Q: The target is a DUF4871 domain-containing protein from Bacillaceae: MKKRISLVIFILFFLNACTHRDEPYWGLSATFTKDGMTLYGKEDRFGMTKMNGEMDEPEFPVEKGRLYKLYFFDNSKDLTGKKYKMVGTHKDSSKTMELYQQEIMGRQSEAKFGLNQKGLWKIVILIEDEEYSSFVVEAR

The starting binder is a nanobody, numbered sequentially along its chain: EVKLVESGGGLVQPGGSLRLSCAASGSIVSFYSLGWYRQTPGKQRDLVADIINERFLVYGDSVKGRFTISRDNTKNTVYLQMNSLKPEDTAVYYCYGQLYDGVEYWGQGTQVTVSS

Co-folded model of the target and the binder:
């Protein structure tokens, strides 16, 4: 009885954790492919990819500023003329830094940023101060 | 009003060097992003170099290792040192700045021509 109750509680917590914004989720987000590109973000919502850097370099190199192309896939709202703000939170230090902000043009934009510590970072994309997407990447 | 004014463009032979300067009204400490883009006729402006959050240097791939961006807060000036210039570097070079609230400013542009 106790094990079955614990399993049910664990399943409910797992389901709630997948939908609850305040629960810390630090699992590294999977990449996905769209239009022949490997993207970092959330499938069907947001994607980004590095546009410059060294051969065989990680996608998020520590202490290196890079140019990223951004894609906004959600058709439910007109994003043209709006701005995004990108914020990163470093898991191990809990420090948050504003990474970039820019106008969205044609459901695309750019970002120029670097991450200053190795390890896991939660990236949050805000539009009009509301969370649009979030995902976890690794700075190396 | 924030105003960005470029100088230092000109004609140079391949393999030569130029130093661009961009004077900003007020302190450049207030810029979140301060750097350089370039444009050839019929093309979009391309990133050359940028200083983000007074810390992160970002270079376009075609100029890394040859160009160096720097800033001097005492003169409210950002610089682009361009070495080992190639004909492909021929463009109008624009100073670019973004404030912390996201407001963007562009300079008038300065012509750089690399020709044998």
């Amino acid at each position: 009885m106790k094990k079955r109750i614990s399993l049910v509680i664990f399943i409910l917590f797992f389901l709630n954790a997948c939908t609850h914004r305040d629960e810390p989720y630090w699992g590294l987000s999977a990449t996905f492919t769209k239009d022949g590109m490997t993207l970092y973000g959330k499938e069907d919502r947001f994607g980004m990819t590095k546009m410059n850097g060294e051969m065989d370099e990680p996608e998020f190199p520590v202490e290196k500023g890079r140019l990223y192309k951004l894609y906004f896939f959600d058709n439910s709202k007109d994003l043209t003329g709006k701005k995004y703000k990108m914020v990163g939170t470093h898991k191990d230090s809990s420090k948050t830094m504003e990474l970039y902000q820019q106008e969205i043009m044609g459901r695309q934009s750019e970002a120029k940023f670097g991450l200053n510590q190795k390890g896991l970072w939660k990236i949050v994309i805000l539009i009009e101060d509301e969370e649009y997407s979030s995902f976890v990447v690794e700075a190396r | 009003e924030v105003k960005l004014v470029e100088s230092g463009g000109g004609l140079v032979q391949p393999g030569g060097s130029l130093r661009l300067s961009c004077a900003a009204s007020g302190s450049i400490v207030s810029f979140y992003s301060l750097g350089w883009y370039r444009q050839t006729p019929g093309k979009q402006r391309d990133l050359v170099a940028d200083i983000i959050n007074e810390r992160f240097l970002v270079y376009g791939d075609s100029v890394k290792g040859r160009f160096t961006i720097s800033r001097d807060n005492t003169k409210n000036t950002v610089y682009l040192q361009m070495n080992s210039l190639k004909p492909e570097d021929t463009a109008v070079y624009y100073c670019y700045g973004q404030l912390y609230d996201g407001v963007e400013y562009w300079g008038q542009g300065t012509q750089v021509t690399v020709s044998s």

A: Every structure and outcome here is a computed prediction, unconfirmed by experiment.

Q: Might the variant with p.Asp50Tyr and p.Tyr100Ser be expected to bind more poorly?

A: Yes, poorer binding is expected. The binder's Asp50, in CDR2, forms a salt bridge with target Lys112, while its CDR3 Tyr100 hydrogen-bonds through the backbone to target Gln101. The variant has no reliable pose. Losing the charge pair is a plausible cause, though either replacement could contribute.

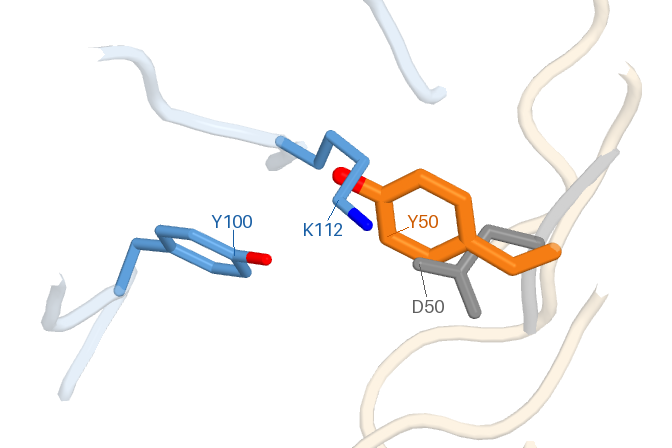
p.Asp50Tyr is overlaid on the earlier pose near target Tyr100 and Lys112, with the old side chain gray, the new orange and the target blue. In every panel, a dashed line is a polar contact in that particular model; the text counts only contacts that most of the models share.

Q: What do p.Val58Thr and p.Asp101Leu do to binding?

A: They are predicted to weaken it. Binder Val58, in CDR2, rests against target Gly65 and Arg66; CDR3 Asp101 only grazes target Lys83 and Gln101. Threonine may be too polar for valine's spot, but no dependable pose emerges to check that.

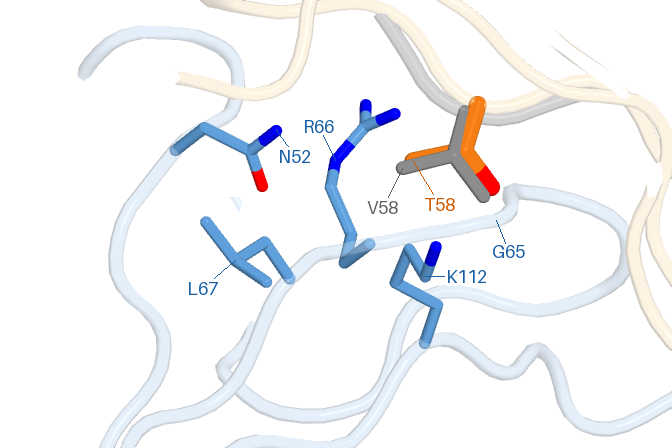
p.Val58Thr is overlaid on the earlier pose beside target Gly65, Arg66 and Leu67.

Q: Is p.Tyr59His expected to enhance or reduce affinity?

A: Neither, so the starting binder remains the working design. This CDR2 residue hydrogen-bonds to target Asn52 through its backbone, which histidine does equally well.

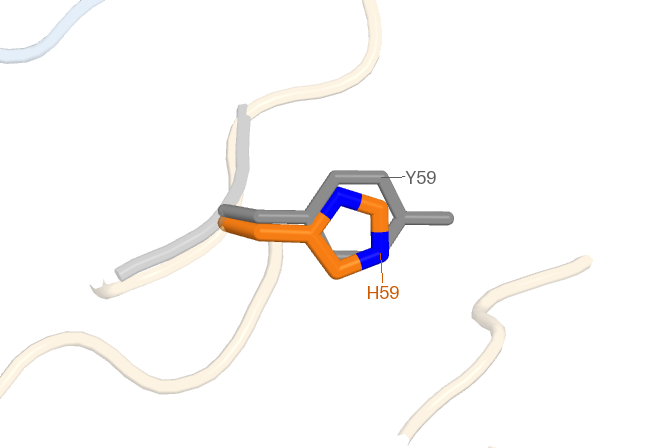
p.Tyr59His is shown with no target residue close enough to draw.

Q: True or false: p.Ser33Asp would boost affinity.

A: True, predicted affinity rises sharply, and this becomes the working design. In CDR1, serine merely brushes target Lys112. Aspartate forms a salt bridge with it, and also touches and hydrogen-bonds to target Tyr100. A second negative charge at the lysine probably outweighs the hydrogen bond lost between binder Lys64 and target Gly53.

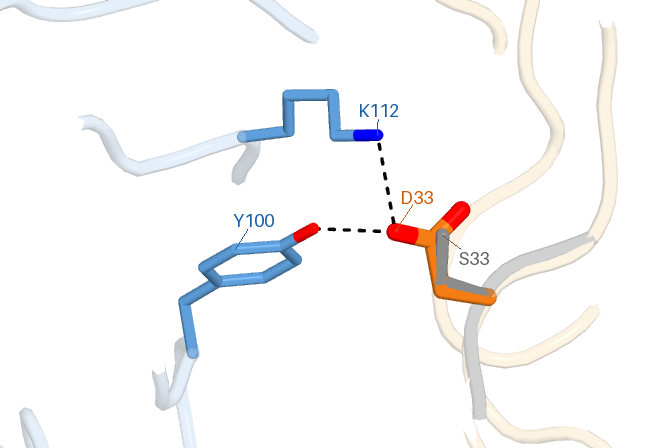
p.Ser33Asp is shown with target Tyr100 and Lys112.

Q: With p.Ser30Thr and p.Val58Ala, would the binder hold on more firmly?

A: No, far less firmly in the prediction, and its placement becomes uncertain. Binder Ser30, in CDR1, has no steady target contact. Suspicion therefore falls on Ala58, which offers less surface than valine to target Gly65 and Arg66.

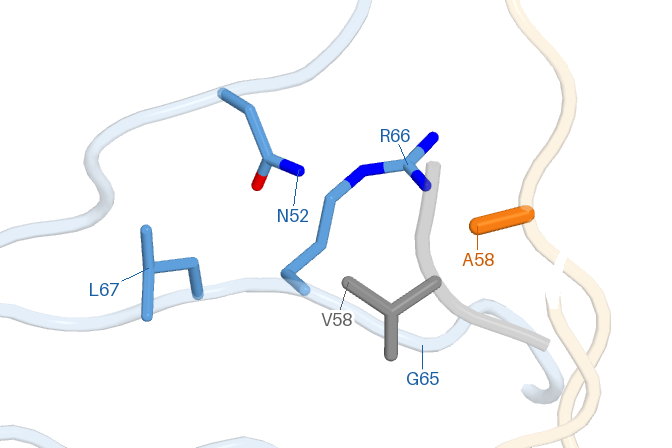
p.Val58Ala is shown with target Gly65, Arg66 and Leu67.

Q: Is my colleague right that p.Ile52Gln with p.Tyr96Met binds more poorly than the working design?

A: Yes, much more poorly, as modelled. The binder's CDR2 Ile52 lies against target Lys112, and its CDR3 Tyr96 skims target Tyr100, Gln102 and Lys112. Glutamine may be a poor substitute for compact hydrocarbon, but without a trustworthy pose the cause stays open.

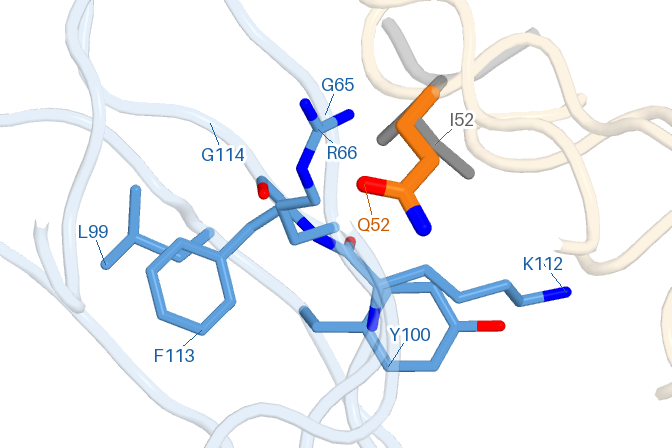
p.Ile52Gln is overlaid on the earlier pose near target Lys112 and Phe113.

Q: Might p.Tyr59Asp with p.Gln98Tyr be expected to bind more poorly?

A: Yes, far poorer binding is expected, with no settled pose. Binder Gln98, in CDR3, hydrogen-bonds to the backbone of target Gln101, and a bulky ring may not reproduce that. The binder's backbone bond from position 59 to target Asn52 needs no particular side chain, though the new charge could also matter.

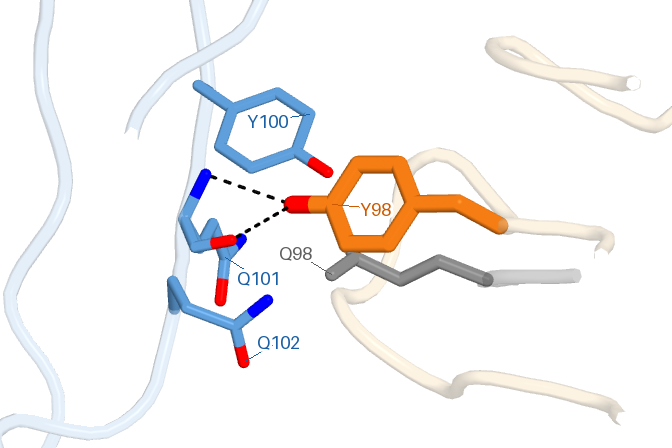
p.Gln98Tyr is shown with target Tyr100, Gln101 and Gln102.

Q: What does p.Asp33Tyr do to binding?

A: It greatly weakens predicted binding and leaves the pose unresolved. Tyrosine cannot replace aspartate's salt bridge to target Lys112 and may crowd target Tyr100. Together with the serine result, this suggests that binder position 33 needs a small acid.

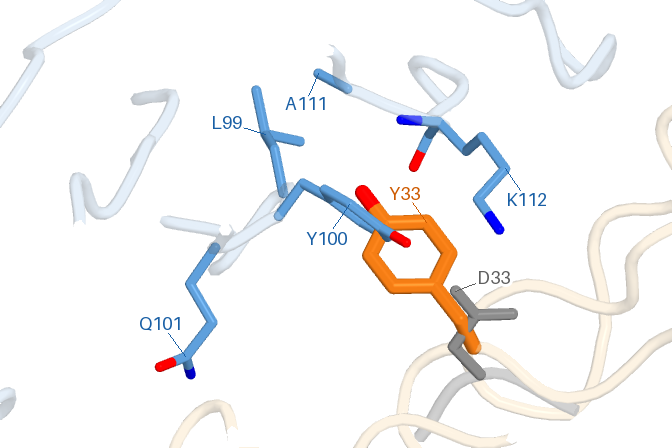
p.Asp33Tyr is overlaid on the earlier pose near target Tyr100 and Lys112.

Q: Are p.Ser30Glu and p.Val58His expected to enhance or reduce affinity?

A: They are expected to reduce it greatly, and no convincing complex appears. Binder Ser30 has no stable contact to lose, while histidine puts a polar ring where Val58 meets target Gly65 and Arg66. That may fit badly, although the added glutamate cannot be ruled out.

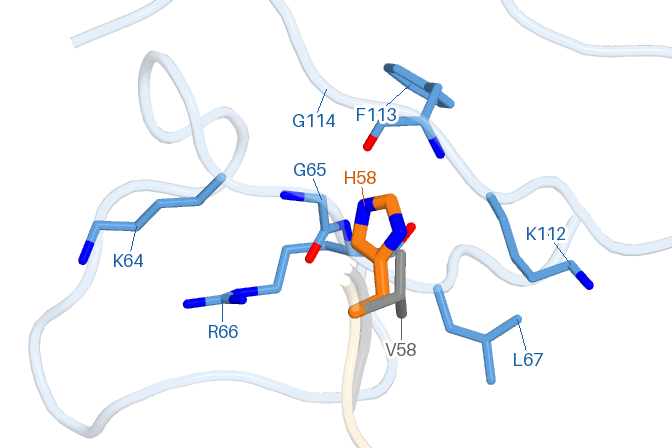
p.Val58His is overlaid on the earlier pose near target Gly65, Arg66 and Leu67.

Q: True or false: p.Asp50Trp with p.Arg55Asn would boost affinity.

A: False; computed affinity falls steeply, and the binding position is unclear. Both replacements remove a CDR2 salt bridge, binder Asp50's with target Lys112 and binder Arg55's with target Glu63. Either loss, or tryptophan's bulk, could be responsible.

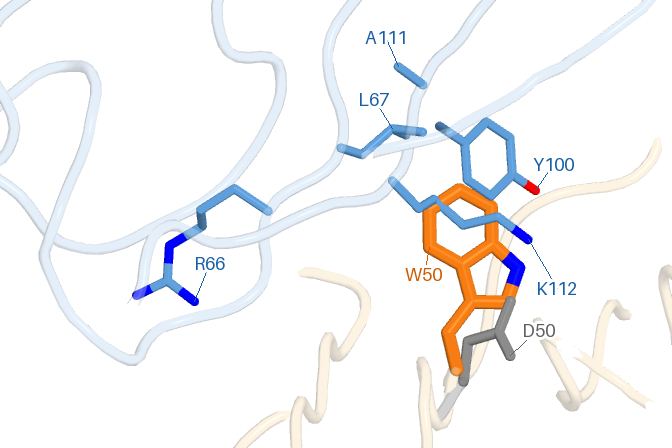
p.Asp50Trp is overlaid on the earlier pose near target Leu67, Tyr100 and Lys112.

Q: With p.Asp50Glu alone, would the binder grip more firmly?

A: No, the predicted grip is far weaker, with no credible pose. Glutamate keeps the charge but is one carbon longer. The salt bridge to target Lys112 therefore seems to depend on aspartate's exact reach.

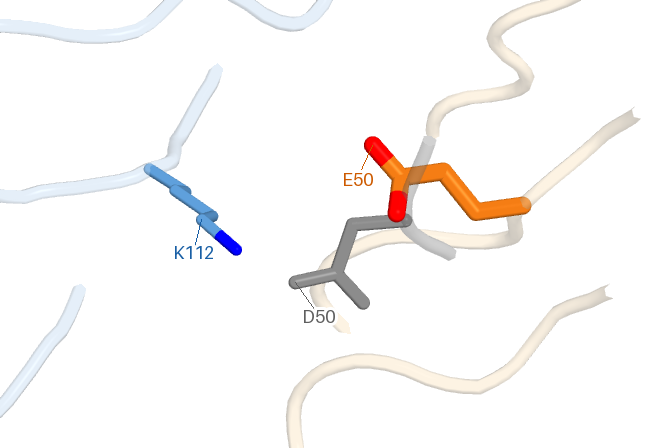
p.Asp50Glu is shown with target Lys112.

Q: My colleague thinks p.Ile52Phe with p.Tyr59Val binds more poorly than the working design. Is that so?

A: Yes, according to the prediction. Binder Phe52 reaches beyond target Lys112 to Gly65 and Phe113, and binder Tyr32 gains a hydrogen bond to Lys112's backbone. However, binder Val59 loses the bond to target Asn52, Phe56 leaves target Leu115 and Asn116, and Val58 leaves target Gly65. The pair seems to unsettle CDR2.

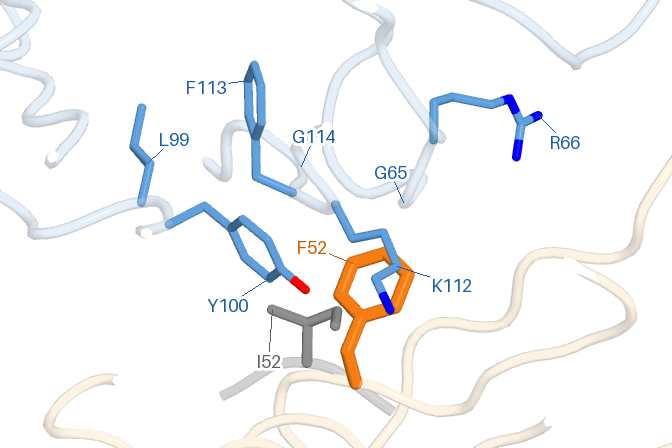
p.Ile52Phe is shown with target Gly65, Lys112 and Phe113.

Q: Might p.Tyr32Arg with p.Leu57Thr be expected to bind more poorly?

A: No, it should bind better, and it becomes the working design. In CDR1, binder Tyr32 hydrogen-bonds to the backbones of target Glu98 and Leu99. Arginine, a flexible donor suited to backbone carbonyls, bonds to Leu99 and Lys112 instead, still leaning on target Tyr100. In CDR2, Thr57 keeps leucine's backbone bond to target Gly65.

Elsewhere, binder Gln98 gains a hydrogen bond to target Tyr100 as Asp33 loses contact with it. Binder Asp101 gains a backbone bond to target Lys83, and binder Lys64 switches its salt bridge from target Glu54 to Glu57. Neither replacement can take sole credit.

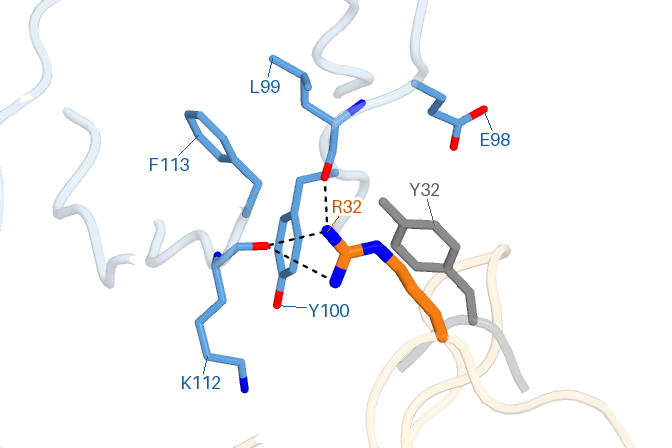
p.Tyr32Arg is shown with target Leu99, Tyr100 and Lys112.

Q: What does p.Gly102Arg do to binding?

A: It weakens modelled binding. This CDR3 glycine makes a backbone hydrogen bond to target Gln102. Arginine instead forms a salt bridge with target Glu98 and touches Gln101, while binder Gln98 loses target Tyr100 and binder Tyr100 loses its bond to target Gln101. The new charge pair apparently costs the loop its fit.

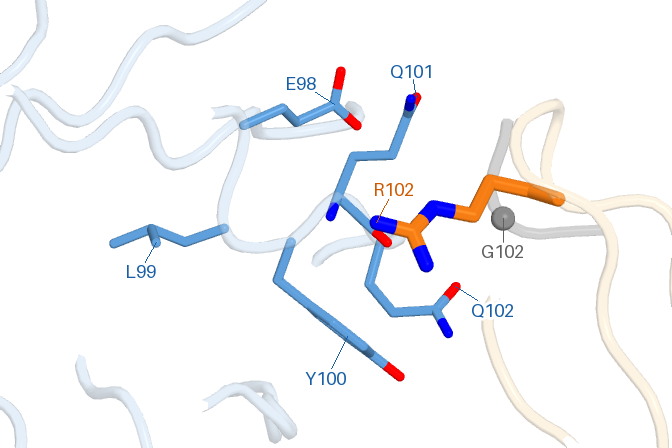
p.Gly102Arg is shown with target Glu98, Gln101 and Gln102.

Q: Are p.Val58Leu and p.Tyr96Gln expected to enhance or reduce affinity?

A: They are expected to enhance it, and both enter the working design. Binder Leu58 keeps valine's contacts with target Gly65 and Arg66 and extends to Leu67 and Lys112. Binder Gln96 hydrogen-bonds to target Lys112, which tyrosine only grazed. Binder Asp61 also gains contact with target Gly53, and Glu104 a hydrogen bond to target Gln102. Fuller nonpolar packing and another partner for the lysine may both help.

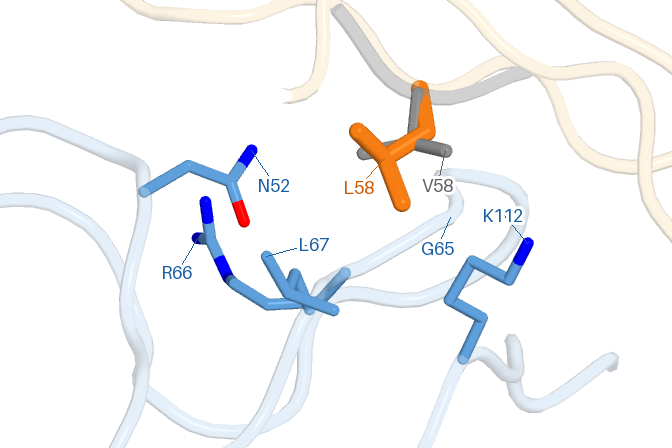
p.Val58Leu is shown with target Gly65, Arg66, Leu67 and Lys112.

Q: True or false: p.Ile52Glu with p.Phe56Ser would boost affinity.

A: False; predicted affinity drops sharply, and the binder adopts a different pose. In CDR2, Ile52 lies against target Lys112 and Phe113, and Phe56 covers target Glu63, Lys64 and Gly114 through Asn116. Glu52 instead forms a salt bridge with target Arg66 and a hydrogen bond to Gly65's backbone, while Ser56 scarcely reaches Arg66. These polar contacts seem unable to replace the lost packing.

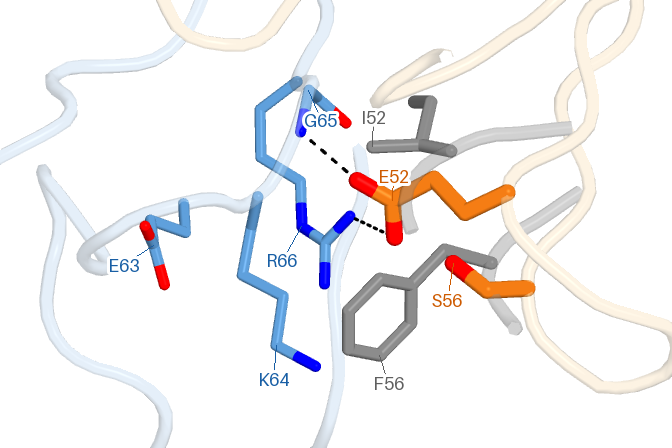
p.Phe56Ser and p.Ile52Glu are shown near target Glu63, Lys64, Gly65 and Arg66, with the old binder overlaid on the new pose.

Q: Which design comes out best overall?

A: The one carrying p.Tyr32Arg, p.Ser33Asp, p.Leu57Thr, p.Val58Leu and p.Tyr96Gln, which has a confidently modelled interface and is predicted to bind far better than the start.

Its sequence is: EVKLVESGGGLVQPGGSLRLSCAASGSIVSFRDLGWYRQTPGKQRDLVADIINERFTLYGDSVKGRFTISRDNTKNTVYLQMNSLKPEDTAVYYCQGQLYDGVEYWGQGTQVTVSS

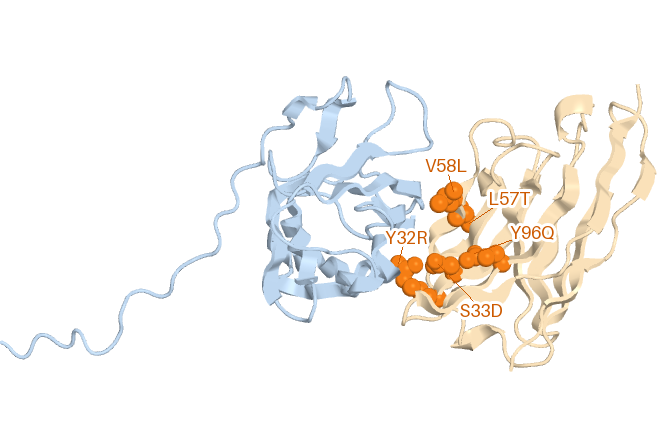
The whole complex shows the target in pale blue, the binder in pale orange and the side chains changed from the start as orange spheres.

Q: What does this target want from a binder?

A: The predictions favor surrounding target Lys112 with short acids at binder positions 33 and 50, supported by hydrogen bonds from Tyr37 and Gln96. They favor nonpolar side chains at binder Ile52, Phe56 and Leu58, covering target residues 63 to 67 and 112 to 116, with binder Arg55 paired to target Glu63. Binder Arg32, Gln98 and the CDR3 backbone secure target residues 99 to 102. The support for binder positions 32, 52, 55 to 58, 96 and 98 comes only from paired replacements.

The predictions argue against lengthening binder Asp50, putting an aromatic ring in place of either aspartate, making the CDR2 packing residues small or polar, and trading CDR3's backbone bonds for a salt bridge at binder position 102.